The target is a calponin-homology (CH) domain-containing protein from Euteleostomi.

Target sequence: MNPEEQTVTWLISLGVLNSPKKNIADPEEFLKTSLKDGVVLCKLMDRLLPGSVQKYCQEPRSEPDCLANIREFLKGCTSLKIEGFEPEDLYTGENFGQILNTLLAVNFATQVGGDDLAVYGCLPDASCVCTRPWKCCT

Starting binder sequence: SREELVKLLQKYGFSRRSAELIVNVARVAKRLGLSERTKERLFDFIRSFAPKSLSNEIVIELMNILLQ

Here is the predicted structure of the unmutated complex.
Amino acid sequence: MNPEEQTVTWLISLGVLNSPKKNIADPEEFLKTSLKDGVVLCKLMDRLLPGSVQKYCQEPRSEPDCLANIREFLKGCTSLKIEGFEPEDLYTGENFGQILNTLLAVNFATQVGGDDLAVYGCLPDASCVCTRPWKCCT
Amino acid sequence: SREELVKLLQKYGFSRRSAELIVNVARVAKRLGLSERTKERLFDFIRSFAPKSLSNEIVIELMNILLQ
């Protein structure tokens, strides 16, 4: 599975990105289009680090609104000590490899952070796939 | 070097983009500390991009090279 497909699968599994009704012919273009306004990224960061995104525009209608959302996501990346990307690069679809680097680094860092929370506060049950943002272990 | 590691991974059948991501994630893993859990997670991450024909022994060797 290539990095684009893995990223799409991850975001859909978290519920922050809607699954399309048909196969994705171009996962990179799907991601560029889906992430451009920053809404999915803000939802992602708040899911992974609850309370980390204080305010974002849920229906951005302008480039400044989209860039502001992307910057909110990048503040979360800074708190994870992850190199981010330029907001304009995501908005224009340039340098997308760095966007993917950032997203998969966030995935890796938030999954590995479980060393401090070996249990994740998770009570075992048959269906529990415990990552902290999924709230399966309240 | 980074480019040498990327070319090494490509030699074993990883795409260039996958190889670049793996090198970056290995750097993140070293910053987080190389606990057994971190190494297990890094192995799984590398395996997810590897050709299915690539043996686990080779994947482990590649991981160890990346962590030097």

Every structure and binding change described here is a computer's prediction, not an experimental observation.

## Mutant 1

What happens when the binder's second helix takes the edit L32P?

Prediction: Computed binding goes down. L32 rests against the target's F108, A109 and V112, whereas the mutant cannot be placed reliably on the target. Proline probably both disturbs the helix and gives up leucine's hydrophobic reach.

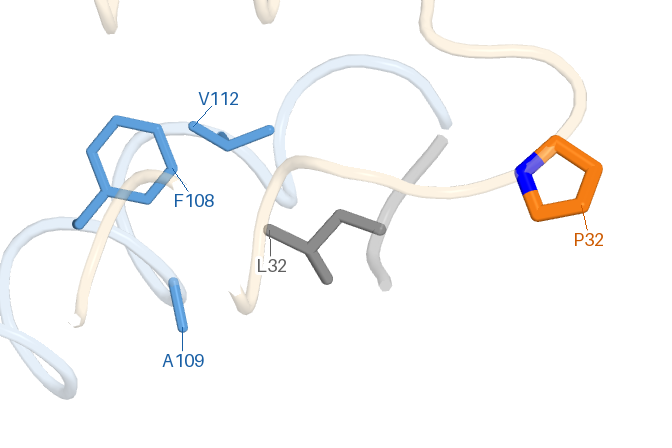
L32P overlaid on the earlier pose near target F108, A109 and V112, with the old side chain gray, the new one orange and target residues blue. Here and below, any dashes link polar atoms that lie close in one sampled model; the text goes by what most predictions agree on, which may be fewer bonds.

## Mutant 2

How does the binder fare with A29I in helix 2 and R41W in helix 3?

Prediction: The pair lowers computed binding. Both original residues touch the target's F108, and R41 also lies along its Q111 and V112. Larger side chains might crowd this patch, but the mutant's pose is uncertain and neither edit can be blamed individually.

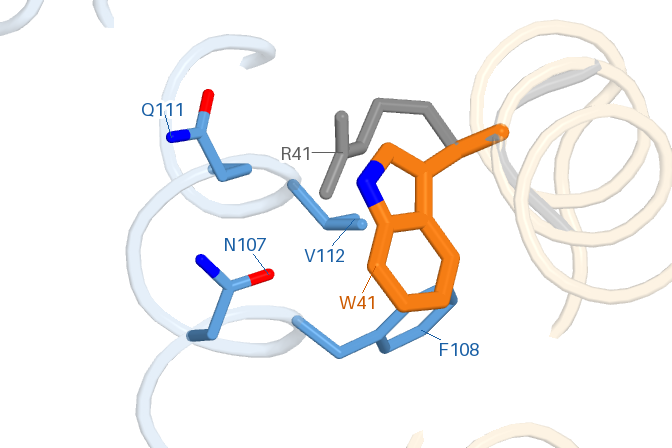
R41W overlaid on the earlier pose beside target N107, F108, Q111 and V112.

## Mutant 3

What does R41Y do on its own?

Prediction: Computed binding stays about level. Tyrosine could plausibly replace arginine's long stem against the target's F108, Q111 and V112, though no dependable pose shows this. The charge at binder position 41 seems dispensable, and the starting design remains the running best.

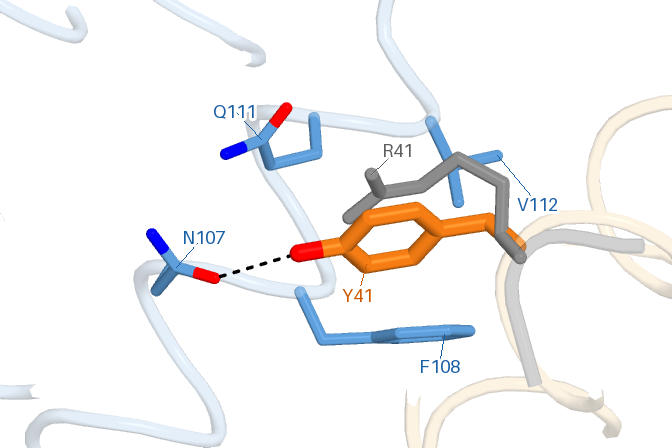
R41Y beside target N107, F108, Q111 and V112.

## Mutant 4

What follows from L42E, in the binder's third helix?

Prediction: Down goes computed binding. L42 sits against the aromatic ring of the target's F108. The mutant has no trustworthy pose, but a likely explanation is that glutamate's charge is costly to bury in a greasy spot.

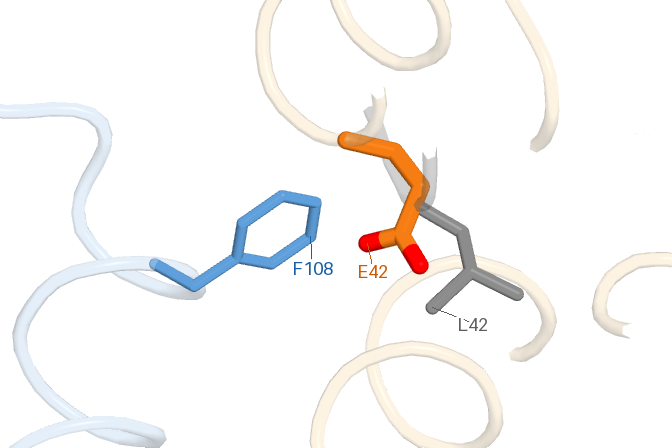
L42E beside target F108.

## Mutant 5

What is the effect of pairing V25I with V28G in binder helix 2?

Prediction: Computed binding falls. V25 contacts the target's F108, while V28 only grazes its A105 and F108. Isoleucine adds bulk, and glycine removes a side chain and tends to loosen helices. Either could matter, and the mutant's placement is too uncertain to say which.

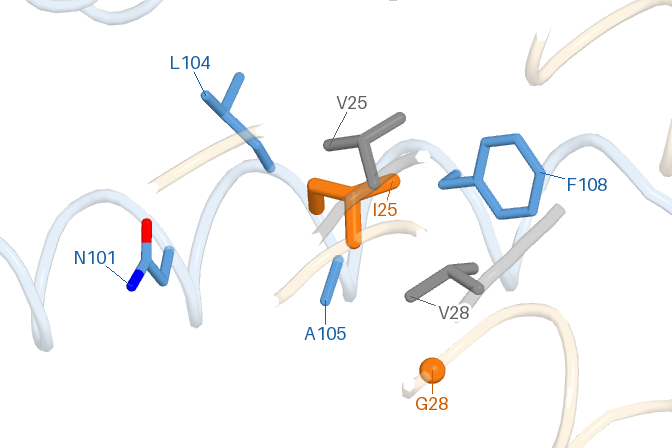
V25I and V28G near target N101, L104, A105 and F108.

## Mutant 6

How do R37Y and L42A, both in binder helix 3, affect the design?

Prediction: Together they bring computed binding down. R37 forms a salt bridge with the target's D115 and a hydrogen bond to its G114 backbone. Tyrosine cannot make that salt bridge, and alanine offers the target's F108 less surface than L42 does. Both losses are plausible causes, though no reliable pose confirms them.

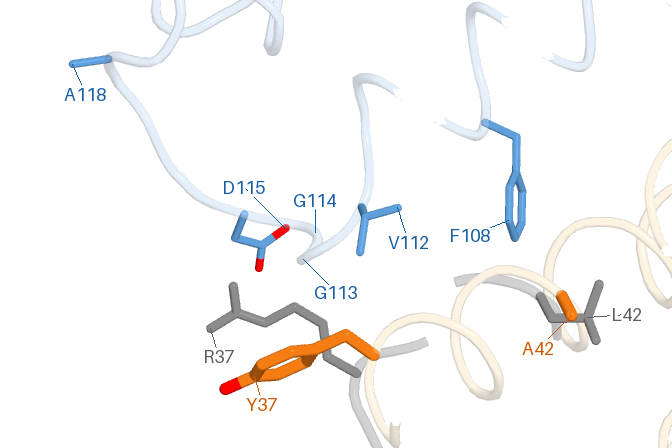
R37Y and L42A near target F108, V112, G114 and D115.

## Mutant 7

What comes of D44Y in binder helix 3 together with V59I in helix 4?

Prediction: Computed binding goes up, and the running best now carries both edits. D44 has no lasting contact with the target, but Y44 settles against its G121 and P133. The binder's F43 also gains contact with target P133, and its I60 with target W134. Position 59 stays off the interface with either side chain.

Aromatic rings pack well against proline and glycine, which makes the tyrosine an appealing explanation. Still, the edits arrive together, and I59 could help by firming up the binder's fold.

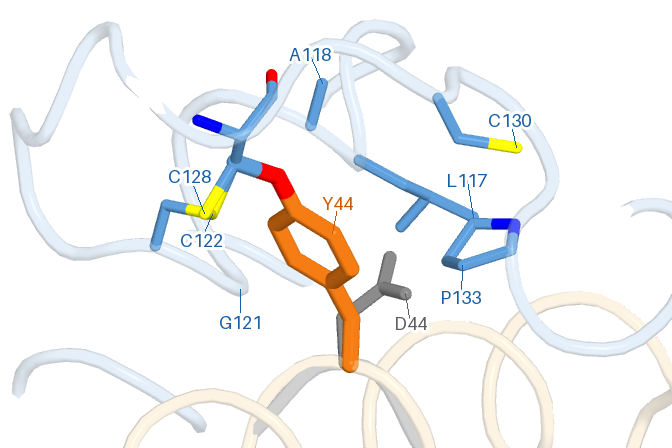
D44Y near target G121 and P133, with the old binder overlaid on the new pose.

## Mutant 8

Where do S18F in binder helix 2 and E57L in helix 4 take the design?

Prediction: Computed binding drops below that of the running best. S18 just brushes the target's P3, and E57 has no persistent target contact. Phenylalanine may be too large for that spot, or leucine may be a poor substitute for the charged glutamate. With the mutant's pose unresolved, both remain guesses.

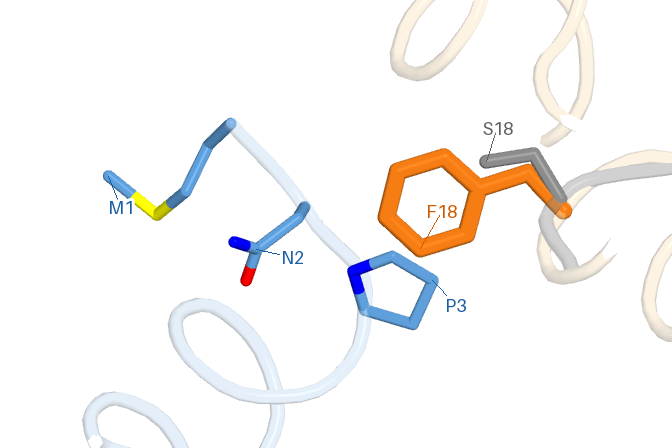
S18F overlaid on the earlier pose near target M1, N2 and P3.

## Mutant 9

Does I60L, in the binder's fourth helix, make a difference?

Prediction: There is little change in computed binding. Leucine leans on the target's W134 just as isoleucine does. The two are alike in size and hydrophobicity, and the running best keeps I60.

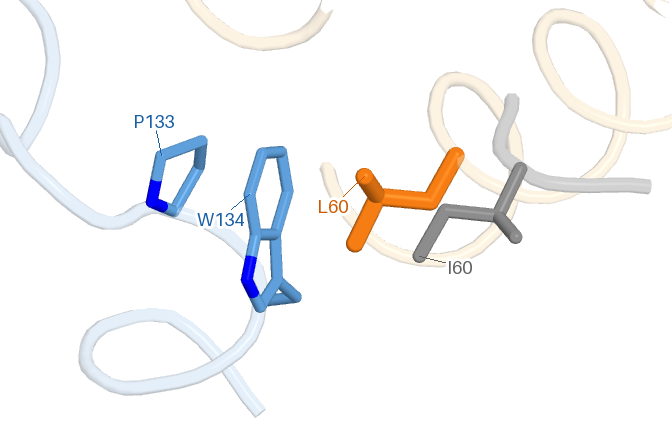
I60L beside target P133 and W134.

## Mutant 10

What does the binder's position 42 make of L42F?

Prediction: Computed binding holds steady, so L42 stays. Phenylalanine keeps the contact with the target's F108, and the binder's F45 now touches that ring too. Meanwhile, binder R41 loses a hydrogen bond to the backbone of target Q111, and binder Y44 and I60 leave target G121 and W134, respectively. These shifts may cancel out. Taken with the glutamate and alanine mutants, this suggests that position 42 suits a sizeable hydrophobic residue.

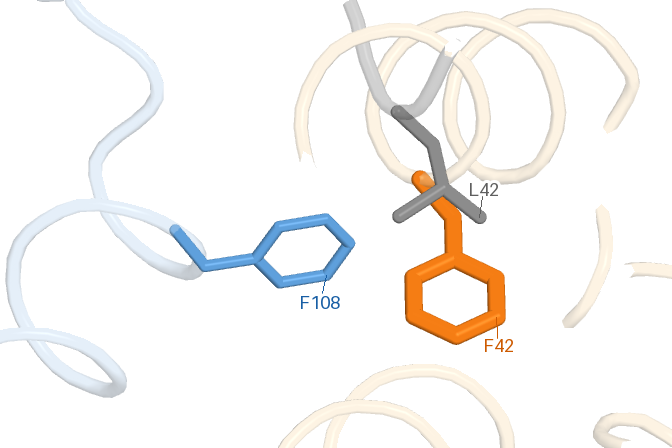
L42F beside target F108.

## Mutant 11

What results from L21V, in binder helix 2?

Prediction: Computed binding goes up sharply, making this mutant the running best. Valine keeps leucine's contacts with the target's P3, N101 and L104, and a backbone hydrogen bond now links position 21 to target N101.

Along the same binder helix, S18 comes to rest on target P3, while N24 and R31 gain hydrogen bonds to the backbones of target N101 and L80, respectively. Binder R41 gives up its bond to target Q111, and binder Y44 its contact with target G121. A shorter side chain that is still hydrophobic probably lets the whole helix sit closer.

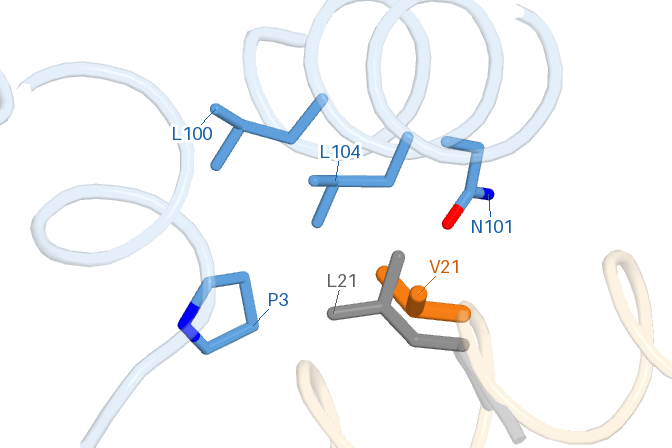
L21V among target P3, L100, N101 and L104.

## Mutant 12

How does I60L play out now that the binder carries V21?

Prediction: Computed binding hardly moves. In this setting neither isoleucine nor leucine touches the target consistently, so the swap has little to act on. I60 stays.

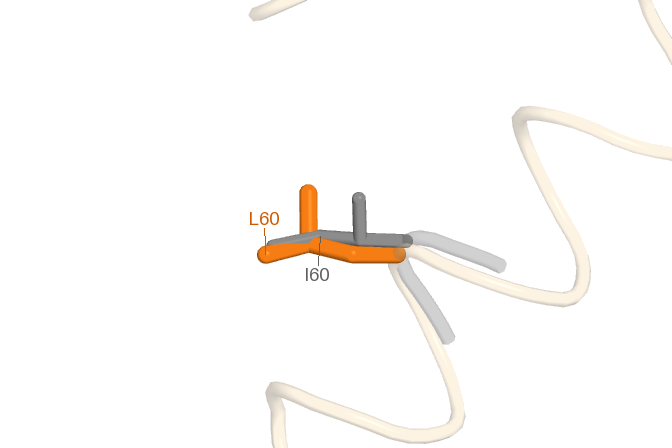
I60L, with no target residue near enough to be drawn.

## Mutant 13

What happens with V21N in binder helix 2?

Prediction: Computed binding goes down steeply. Asparagine still touches the target's L104, but valine's contacts with its P3 and N101 disappear, including the hydrogen bond. Binder S18 also leaves target P3, binder R31 loses its bond to target L80, and binder L32 shifts from target F108 to A109.

Asparagine is close to valine in size but polar, so shortness alone appears insufficient. Across leucine, valine and asparagine, the results suggest a site that prefers something both compact and hydrophobic. V21 is retained.

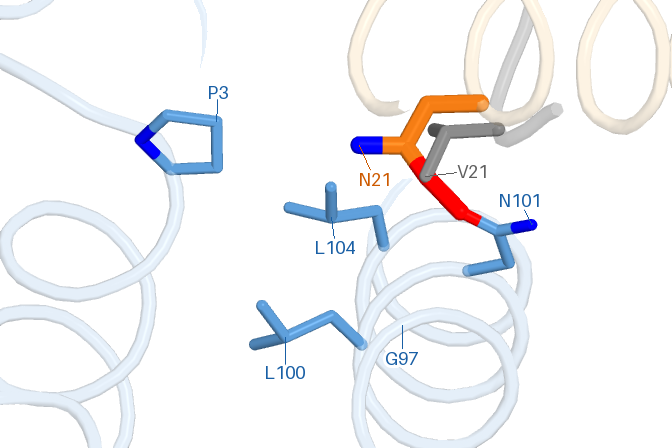
V21N among target P3, G97, L100, N101 and L104.

## Mutant 14

What do I60L and E61R do together in binder helix 4?

Prediction: They leave computed binding roughly unchanged, and neither is kept. L60 reaches the target's W134, and binder R41 regains its hydrogen bond to the backbone of target Q111. Position 61 stays clear of the target with either charge. The contacts do not explain why these additions bring no benefit.

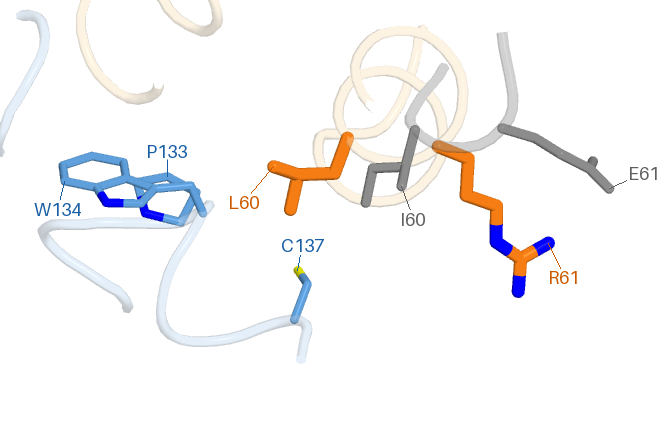
I60L and E61R near target P133, W134 and C137.

## Mutant 15

How does the binder respond to L42F in helix 3 combined with N56D in helix 4?

Prediction: Computed binding is much the same, and the running best stands. F42 again takes leucine's place against the target's F108. D56 touches the target's P133, where N56 has no regular contact, but proline offers no charge for aspartate to pair with.

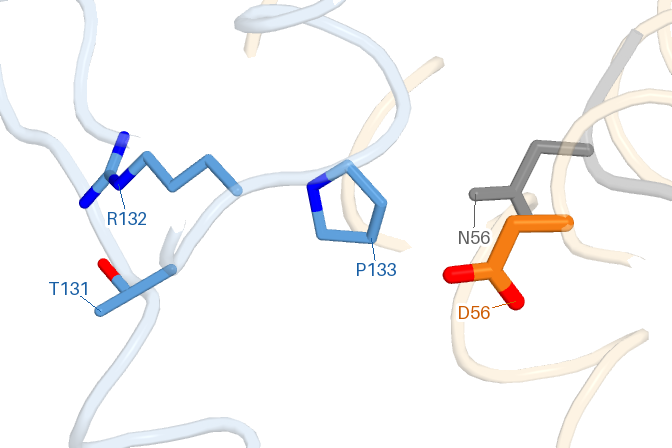
N56D near target T131, R132 and P133.

## Mutant 16

And what does N56D do alone?

Prediction: No appreciable shift appears in computed binding. Aspartate again meets the target's P133, with no salt bridge to the neighboring R132. This added contact seems to be worth little, and N56 stays.

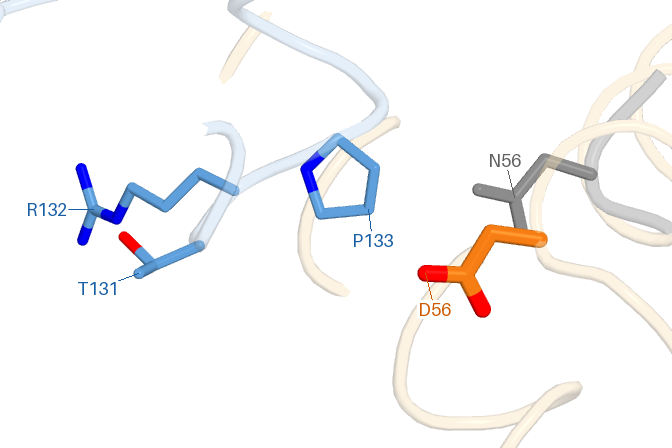
N56D beside target T131, R132 and P133.

## What this target wants

The best design overall is mutant 11, which carries L21V, D44Y and V59I. Its computed binding is far above that of the starting design, and its interface is modelled with confidence.

Final binder sequence: SREELVKLLQKYGFSRRSAEVIVNVARVAKRLGLSERTKERLFYFIRSFAPKSLSNEIIIELMNILLQ

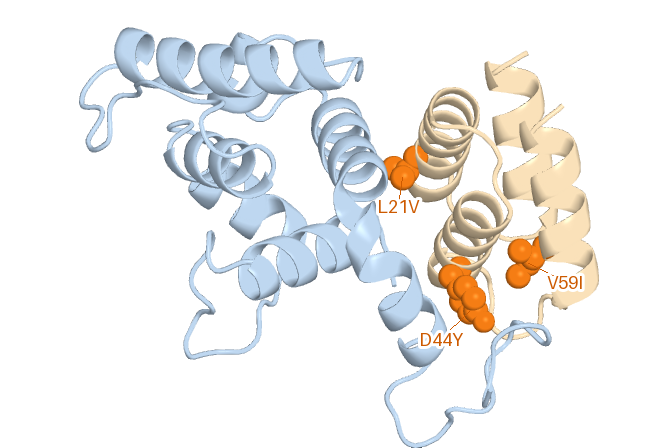
The whole final complex, with the target pale blue, the binder pale orange and the side chains that differ from the start as orange spheres.

Most clearly, the predictions favor a compact hydrophobic residue at binder position 21, facing the target's P3, N101 and L104. Valine does best of those tried, apparently letting binder N24 and R31 hydrogen-bond to the target's backbone.

They also favor largely nonpolar packing around the target's F108, supplied by binder V25, A29, L32, T38, L42 and the stem of R41. Position 42 accepts leucine or phenylalanine, and position 41 tolerates tyrosine, though with an uncertain pose.

Other modelled anchors are not tested by edits. Binder R17 forms salt bridges with target E4 and E28, and binder E40 with target R132. Binder S48 hydrogen-bonds to target M1 and Q6, while binder F49 covers target N2, P3 and Q6.

Y44 and I59 are favored as a pair, although neither holds a steady target contact in the final model. The edits tried at binder positions 56, 60 and 61 make little predicted difference.

The predictions argue against asparagine at binder position 21, proline at 32 and glutamate at 42. More tentatively, since these edits come only in pairs, they discourage added bulk at 18, 25 and 29, tryptophan at 41, glycine at 28, alanine at 42, and replacing R37 or E57.